# Designing a minibinder against a Planctomycetota acyl-CoA thioester hydrolase

The target was acyl-CoA thioester hydrolase from a Planctomycetota bacterium.

Target sequence: MPAVFELRRTVQPHEIDDQGHVGNVEYLRWLQDAAVEHSAAQGWPKERYLEFGAVFVVRSHQIEYLQPAFAGDEVKVVTWVNSFHKFTTVRKYQVIRERDSLLLAKAATNWAFISWPNRLPKRFPPELVAAFVQVSEDQEPSSSPGNRVRSA

Starting binder sequence: RRSLDVEVEMETASGEPIRLRLTLPVYSPGQGAFSLFFQAVDAVYGVSDDPGIEVEKEFDADALDEADRVEFFSALRDEIERLLAALQ

Folding the sequences together gives this model.
């Protein structure tokens, strides 16, 4: 099973803010979409979490916006689970423009696993942990560092 | 300067004591109970990296079964909510 998941999308005009590039909030939507789709691809769609009696909630996001993105850009959101802890997990992301492999943003989300409806921390079932290959920092996918001035 | 002095004292279903004292810094005026609660959980399970959090516990948190853990977490969350409401 692949450790790394990729969600591809085309930047839409409605995602562009009044400064002419993708708004910061749109990156968060892309990250959450990628997280949900990765989990579903690994056999853990929303329905399975609900049947188990738990949900993920975000404790925190950390996002570094490295380069702007524009309408019509083809981007991929690359995501993986970095680690599971007793009641929380860290998911990491890279947002990459396909045409030039430029790293547009990188991010991490700390998720808490809570029982529903009492909303208390819940241990991960072993089958959930086993569904994801954890990717440590030294095994992260390669990406282009920041913007470079081309000398052509 | 702002902190919560959290105390939880209770027993497991089998009568084993659970005693916790926790100093939990409040770094932001807007920091809510959910954030503080999970910081406390990290500290109880020895995975906090915040040197401002002080923990004294007289029980083995990893030894709690799910039912005892639910009771403990409920008590911990309730106490943090109470203290945070009283702080402002």
């Amino acid at each position: 099973m692949p450790a790394v998941f990729e969600l591809r999308r085309t930047v839409q005009p409605h995602e562009i803010d009044d400064q002419g590039h993708v708004g910061n909030v749109e990156y968060l939507r892309w990250l959450q979409d990628a997280a949900v789709e990765h989990s579903a691809a690994q056999g853990w769609p929303k329905e399975r979490y609900l049947e188990f009696g738990a949900v993920f909630v975000v404790r925190s996001h950390q996002i570094e916006y490295l380069q702007p993105a524009f309408a019509g850009d083809e981007v991929k959101v690359v995501t993986w689970v970095n680690s599971f802890h007793k009641f929380t997990t860290v998911r990491k992301y890279q947002v990459i423009r396909e045409r030039d492999s430029l790293l547009l943003a990188k991010a991490a989300t700390n998720w808490a696993f809570i029982s529903w409806p009492n909303r208390l921390p819940k241990r991960f079932p072993p089958e959930l942990v086993a569904a994801f290959v954890q990717v440590s920092e030294d095994q992260e996918p390669s990406s282009s560092p920041g913007n470079r001035v081309r000398s052509a | 300067r702002r902190s919560l002095d959290v105390e939880v004292e209770m027993e497991t279903a089998s009568g084993e004591p659970i005693r916790l004292r926790l100093t939990l810094p409040v770094y932001s005026p807007g920091q809510g109970a959910f954030s503080l609660f999970f910081q406390a959980v990290d500290a109880v399970y020895g995975v906090s990296d915040d040197p401002g959090i002080e923990v004294e516990k007289e029980f083995d948190a990893d030894a709690l079964d799910e039912a005892d853990r639910v009771e403990f977490f409920s008590a911990l969350r309730d106490e943090i909510e109470r203290l945070l409401a009283a702080l402002q």

All structures were computed, and every statement about binding rests on a prediction of the interface rather than a measurement.

## Round 1: F37L and F38M

In the binder's first helix, F37 lay against target P121, and F38 against target R59, T88, A112, I114 and P121. The pair F37L and F38M proved a predicted upgrade to binding and was carried forward.

L37 still met P121, while M38 kept R59, A112 and P121. Binder F34 gained target A112 and I114, and binder F73 gained target L120. Slimmer hydrophobic side chains may have let their neighbors settle closer, though neither mutation could be credited alone.

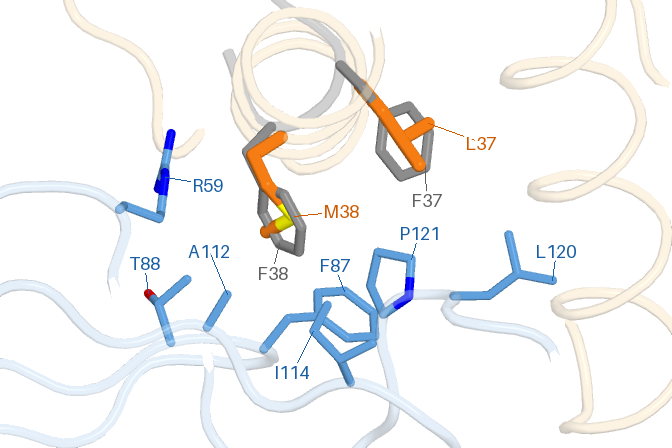
Binder mutations F37L and F38M near target R59, A112 and P121, with old side chains in gray, new ones in orange and target residues in blue. Only one of the repeated predictions is pictured each time, with dashes for its possible hydrogen bonds; the text goes by what most predictions agree on, which may be fewer bonds.

## Round 2: L37Q and D62V

Binder L37 rested on target P121, and D62, in a binder loop, formed a salt bridge with target K86. What L37Q and D62V did was sharply reduce predicted binding, and both were discarded.

The variant could not be placed reliably on the target. Either a polar amide against proline or the loss of the charge pair could have been responsible.

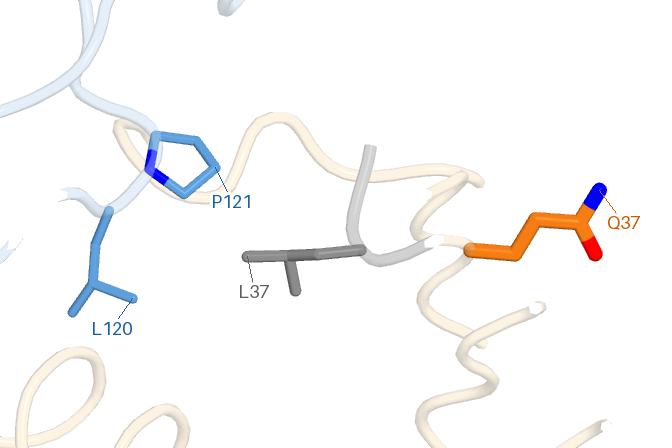
L37Q near target L120 and P121, with the variant laid onto the earlier design's pose.

## Round 3: V47E

Binder loop residue V47 had no lasting contact with the target. V47E made the binder bind better in the prediction, and it joined L37 and M38 in the best design so far.

E47 lay against target H85 and K86 and hydrogen-bonded to the K86 backbone, although binder F34 lost target A112. Glutamate probably supplied both the reach and the hydrogen-bond acceptor needed to engage this target loop.

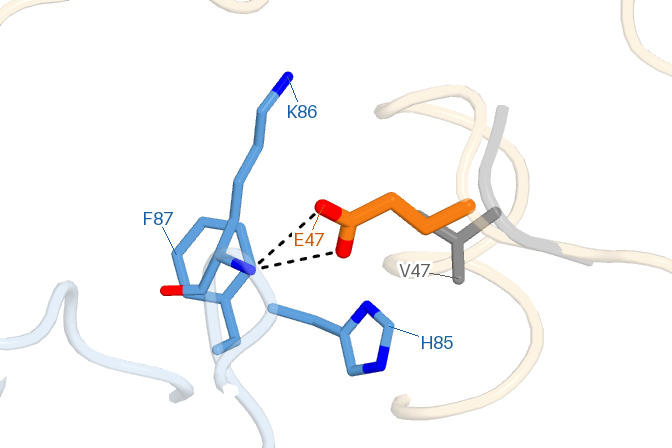
V47E beside target H85, K86 and F87.

## Round 4: V70Q

V70, in the binder's second helix, only grazed target N118 and L120. With V70Q included, the binder was predicted to track the best design so far closely, so valine stayed.

Q70 packed against L120 and hydrogen-bonded to N118 and the backbone of target P121. These bonds may only have replaced ones the polar groups would otherwise make with water.

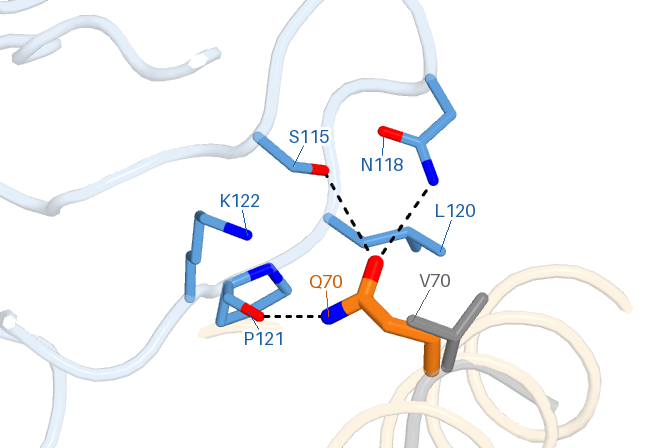
V70Q near target N118, L120 and P121.

## Round 5: D42S

Binder D42, in the first helix, formed a salt bridge with R59 on a target strand. D42S amounted to a neutral mutation for predicted binding and was not kept.

The short serine hardly reached R59, while binder V41 gained contact with target P121. The salt bridge apparently contributed little overall.

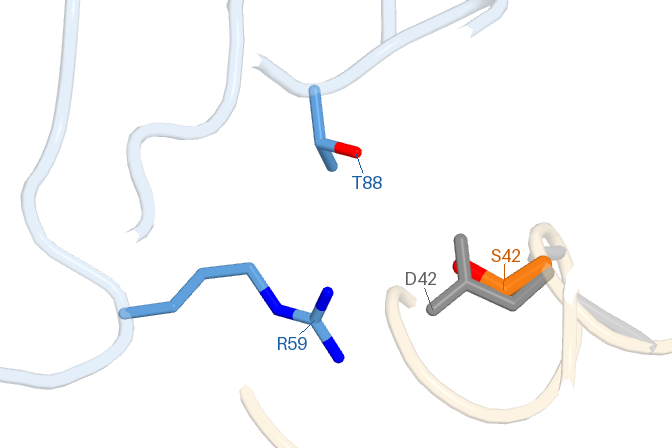
D42S beside target R59 and T88.

## Round 6: E47D and E66F

Binder E47 engaged target H85 and K86, and E66, in the second helix, paired with target K122. The effect of E47D and E66F was to lower predicted binding, and neither was retained.

D47 kept H85 and the backbone hydrogen bond, trading its packing against K86 for a salt bridge. F66 merely brushed K122, and binder D62 lost its bridge to K86. The lost charge pairs may have outweighed the new one, but the two mutations' effects could not be separated.

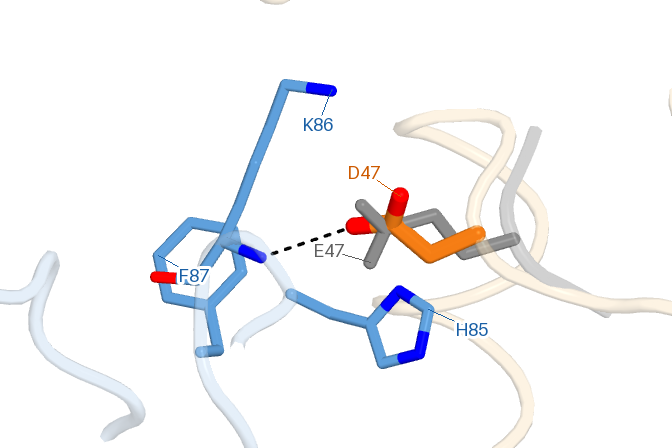
E47D beside target H85, K86 and F87.

## Round 7: L37Y and E47Q

Binder L37 sat on target P121, while E47 held target H85 and K86. L37Y with E47Q made the modelled binder bind far worse, and the pair was dropped.

Y37 still touched P121, but Q47 scarcely met K86. Binder M38 lost P121, F73 lost target L120, and R77 lost its bond to the target R119 backbone. The bulky tyrosine may have displaced its neighbors, and the uncharged glutamine may have held the lysine's loop less well.

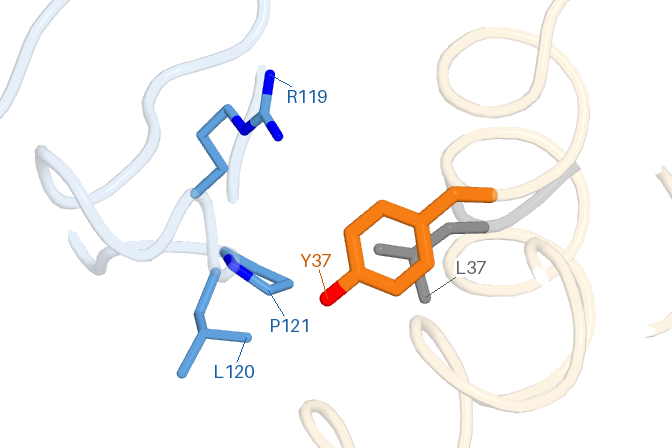
L37Y near target R119, L120 and P121.

## Round 8: V70F and R77Y

In the binder's second helix, V70 lightly touched target N118 and L120, while R77 lay against L120 and hydrogen-bonded to the backbone of target N118 and R119. Carrying V70F and R77Y, the binder was expected to underperform the best design so far, which stood.

F70 packed against N118 and L120, and Y77 kept only L120. The added aromatic contact plausibly failed to repay the loss of arginine's hydrogen bonds.

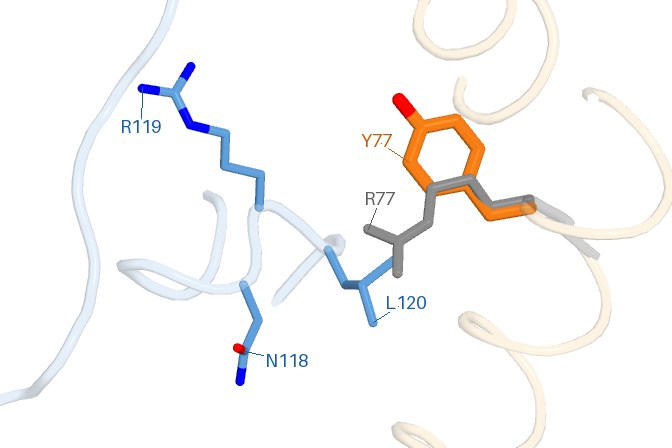
R77Y beside target N118, R119 and L120.

## Round 9: D42Q

Binder D42 was still paired with target R59. D42Q counted as neutral for predicted binding, and aspartate remained.

Q42 replaced the salt bridge with a hydrogen bond to R59, and binder V41 again reached target P121. Together with D42S, this suggested that position 42 did not need a negative charge.

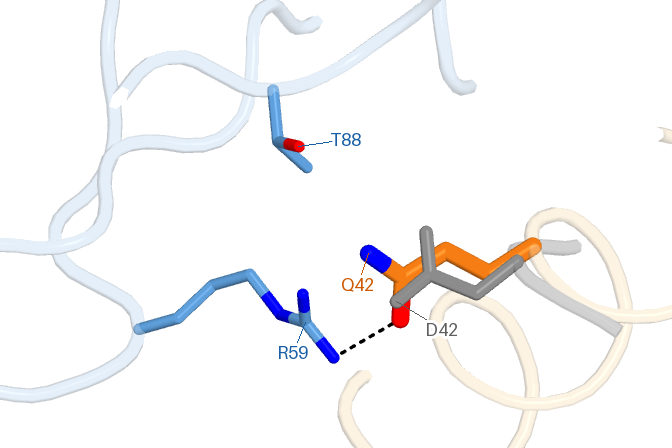
D42Q beside target R59 and T88.

## Round 10: R69K

Binder R69, in the second helix, lay against target F87 and close to the similarly charged target R123. What R69K did was weaken predicted binding, so it was set aside.

K69 had the same neighbors, and new contacts appeared elsewhere, including a salt bridge from binder D62 to R123. The contacts did not explain the decline, though arginine's flat guanidinium group may suit an aromatic ring better than lysine's tip does.

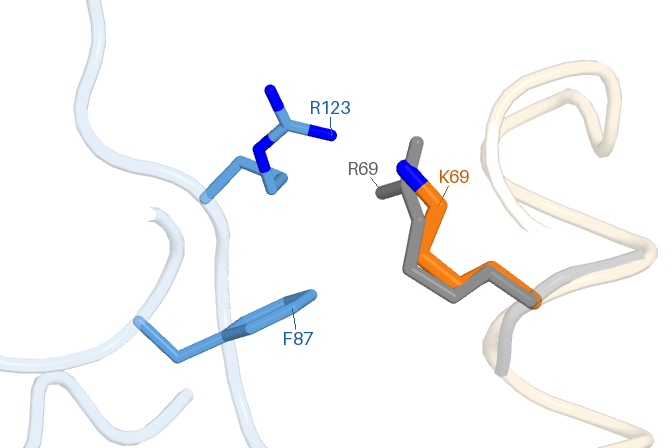
R69K near target F87 and R123.

## Round 11: L37Q

Binder L37 covered target P121. L37Q, this time by itself, left the binder predicted to bind far worse, and leucine was retained.

Again no dependable binding arrangement emerged. This mutation was therefore enough to account for round 2, leaving the effect of D62V unknown. Proline's ring offers no hydrogen-bonding partner, so covering it with an amide was probably costly.

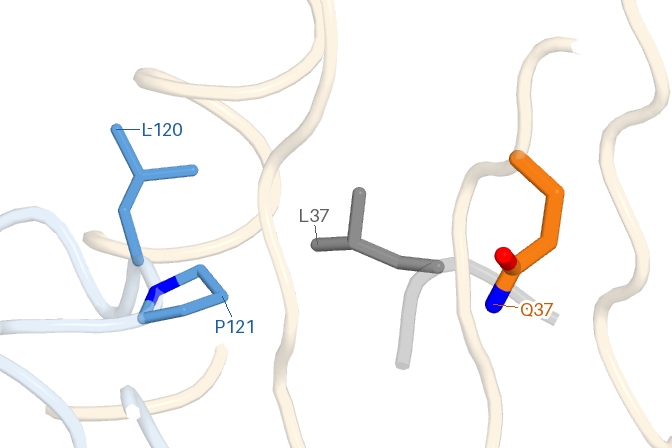
L37Q near target L120 and P121, with the variant overlaid on the earlier design's pose.

## Round 12: F34I and Y45E

In the binder's first helix, F34 contacted target V57, R59 and I114, and Y45 lay against target K86 and F87. With F34I and Y45E included, predicted binding fell far below that of the best design so far, and both were rejected.

The binder shifted on the target. I34 only skimmed V57 and A112, while E45 kept F87 and formed salt bridges with K86 and R123. Binder D42 lost its bridge to R59, and E47 exchanged its H85 contact and backbone bond for a bridge to K86. New charge pairs apparently could not compensate for the disturbed fit.

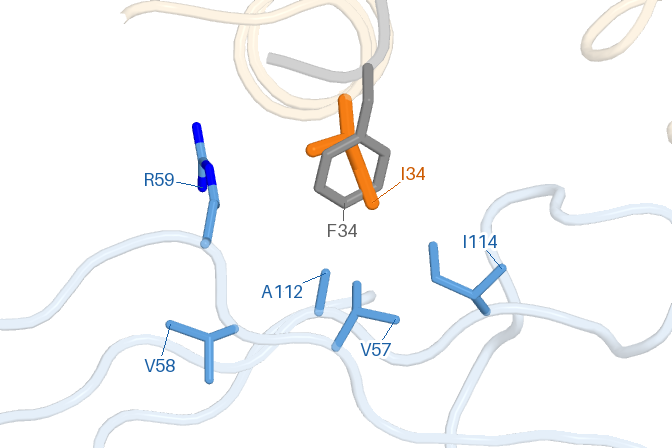
F34I near target V57, R59, A112 and I114.

## Round 13: F34D

Binder F34 rested on the target's strands at V57, R59 and I114. F34D turned out neutral for predicted binding and was not adopted.

D34 gave up that packing and formed a salt bridge with target R119, while binder R77 lost target L120. The new bridge may have offset the losses. The ring at position 34 was thus replaceable, which cast suspicion on Y45E in round 12 without proving it responsible.

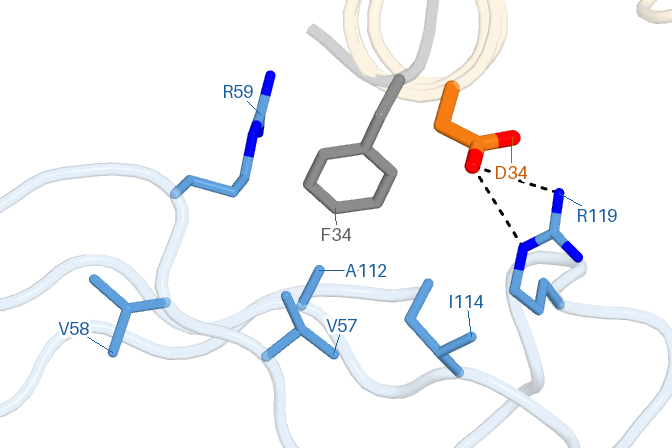
F34D near target V57, R59, I114 and R119.

## Round 14: F73W and R77L

Binder F73, in the second helix, contacted target F87, L120 and P121, and R77 bonded to the backbone of target N118 and R119. What F73W and R77L did was cut predicted binding steeply, and neither was kept.

W73 retained F87 and P121 but lost L120, which L77 hardly touched. Leucine's side chain cannot donate hydrogen bonds, and tryptophan may have fitted poorly, so either could have contributed.

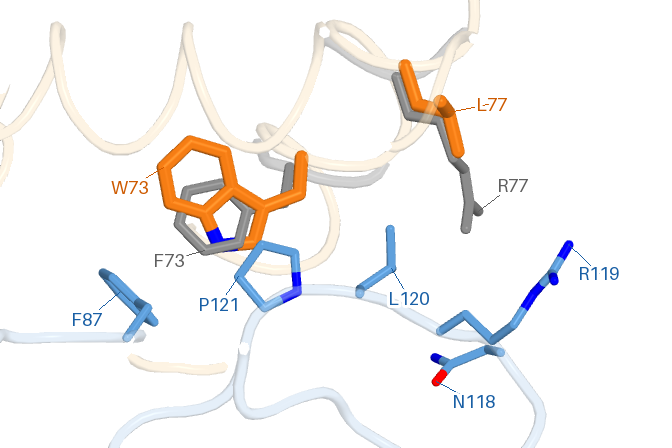
F73W and R77L near target F87, N118, R119, L120 and P121.

## Round 15: L37V

Binder L37 packed against target P121. L37V made the binder bind no differently in the prediction, so leucine stayed.

V37 preserved the contact, and binder F34 regained target A112. Set beside L37Q, this suggested that nonpolar character mattered more here than exact length.

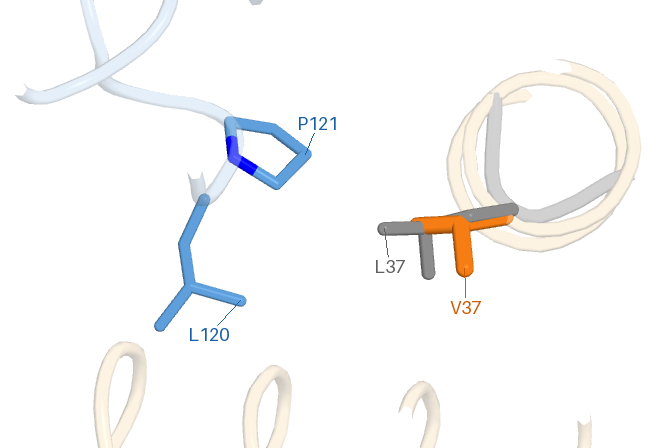
L37V near target L120 and P121.

## Round 16: E47A and R77H

Binder E47 hydrogen-bonded to the backbone of target K86, and R77 to that of target N118 and R119. With E47A and R77H present, the binder was expected to fall well short of the best design so far, and both were discarded.

A47 made no stable contact, and H77 only brushed target L120. Releasing both target loops at once probably explained the large decline, though each mutation's share was unknown.

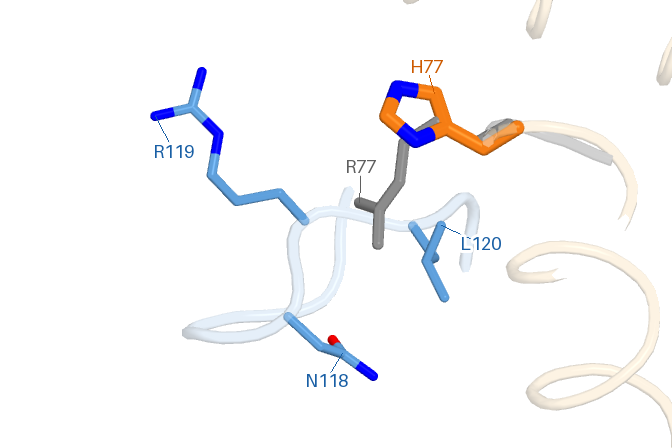
R77H beside target N118, R119 and L120.

## Round 17: Y45Q and R69V

Binder Y45 lay against target K86 and F87, and binder R69 also touched F87. Y45Q with R69V was a large predicted downgrade to binding and was not carried forward.

Q45 kept both contacts and hydrogen-bonded to the target backbone from K86 to T88 and to the T88 side chain. V69 still met F87, but binder E47 lost its hold on K86, and M38 lost target A112. Glutamine may have competed with E47 for the loop, while the smaller side chains may have covered F87 less well.

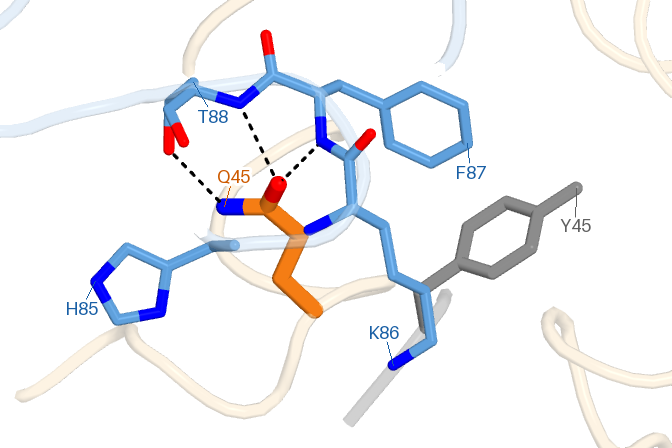
Y45Q beside target H85, K86, F87 and T88.

## What the target favored

The best design overall came from round 3 and carried F37L, F38M and V47E. It was predicted to bind far better than the starting binder, with a confidently modelled interface.

Final binder sequence: RRSLDVEVEMETASGEPIRLRLTLPVYSPGQGAFSLLMQAVDAVYGESDDPGIEVEKEFDADALDEADRVEFFSALRDEIERLLAALQ

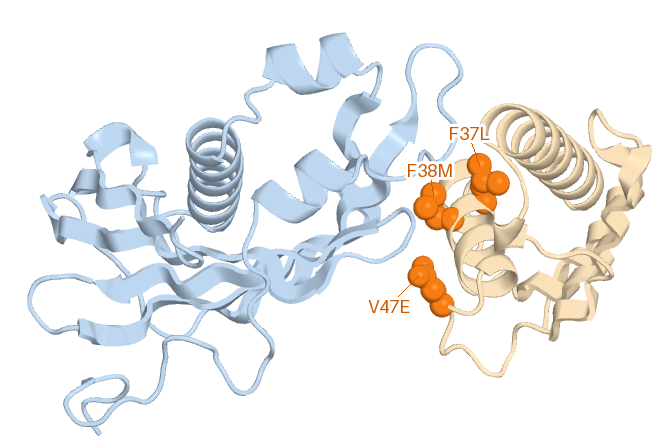
The final complex, with the target in pale blue, the binder in pale orange and side chains that differ from the start as orange spheres.

The predictions favored nonpolar cover over target F87, L120 and P121. Binder position 37 did well with leucine or valine against P121, alongside M38, which also reached target R59 and A112. Binder V41, Y45, R69 and F73 surrounded F87, and arginine was preferred to lysine at position 69.

They also favored long, charged side chains bonded to the backbone of the target's loops: binder E47 at target K86, and binder R77 at target N118 and R119. The case for E47 rested on a single mutation, whereas R77, like Y45 and F73, was replaced only in pairs of mutations, all predicted to weaken binding. Binder positions 34, 42 and 70 were more tolerant, accepting polar replacements with little predicted change.

The predictions argued against glutamine at binder position 37 and, less directly, against a bulky ring there or giving up the backbone bonds at 47 and 77. Extra salt bridges and hydrogen bonds were no guarantee of better predicted binding, especially when existing contacts were lost to make them.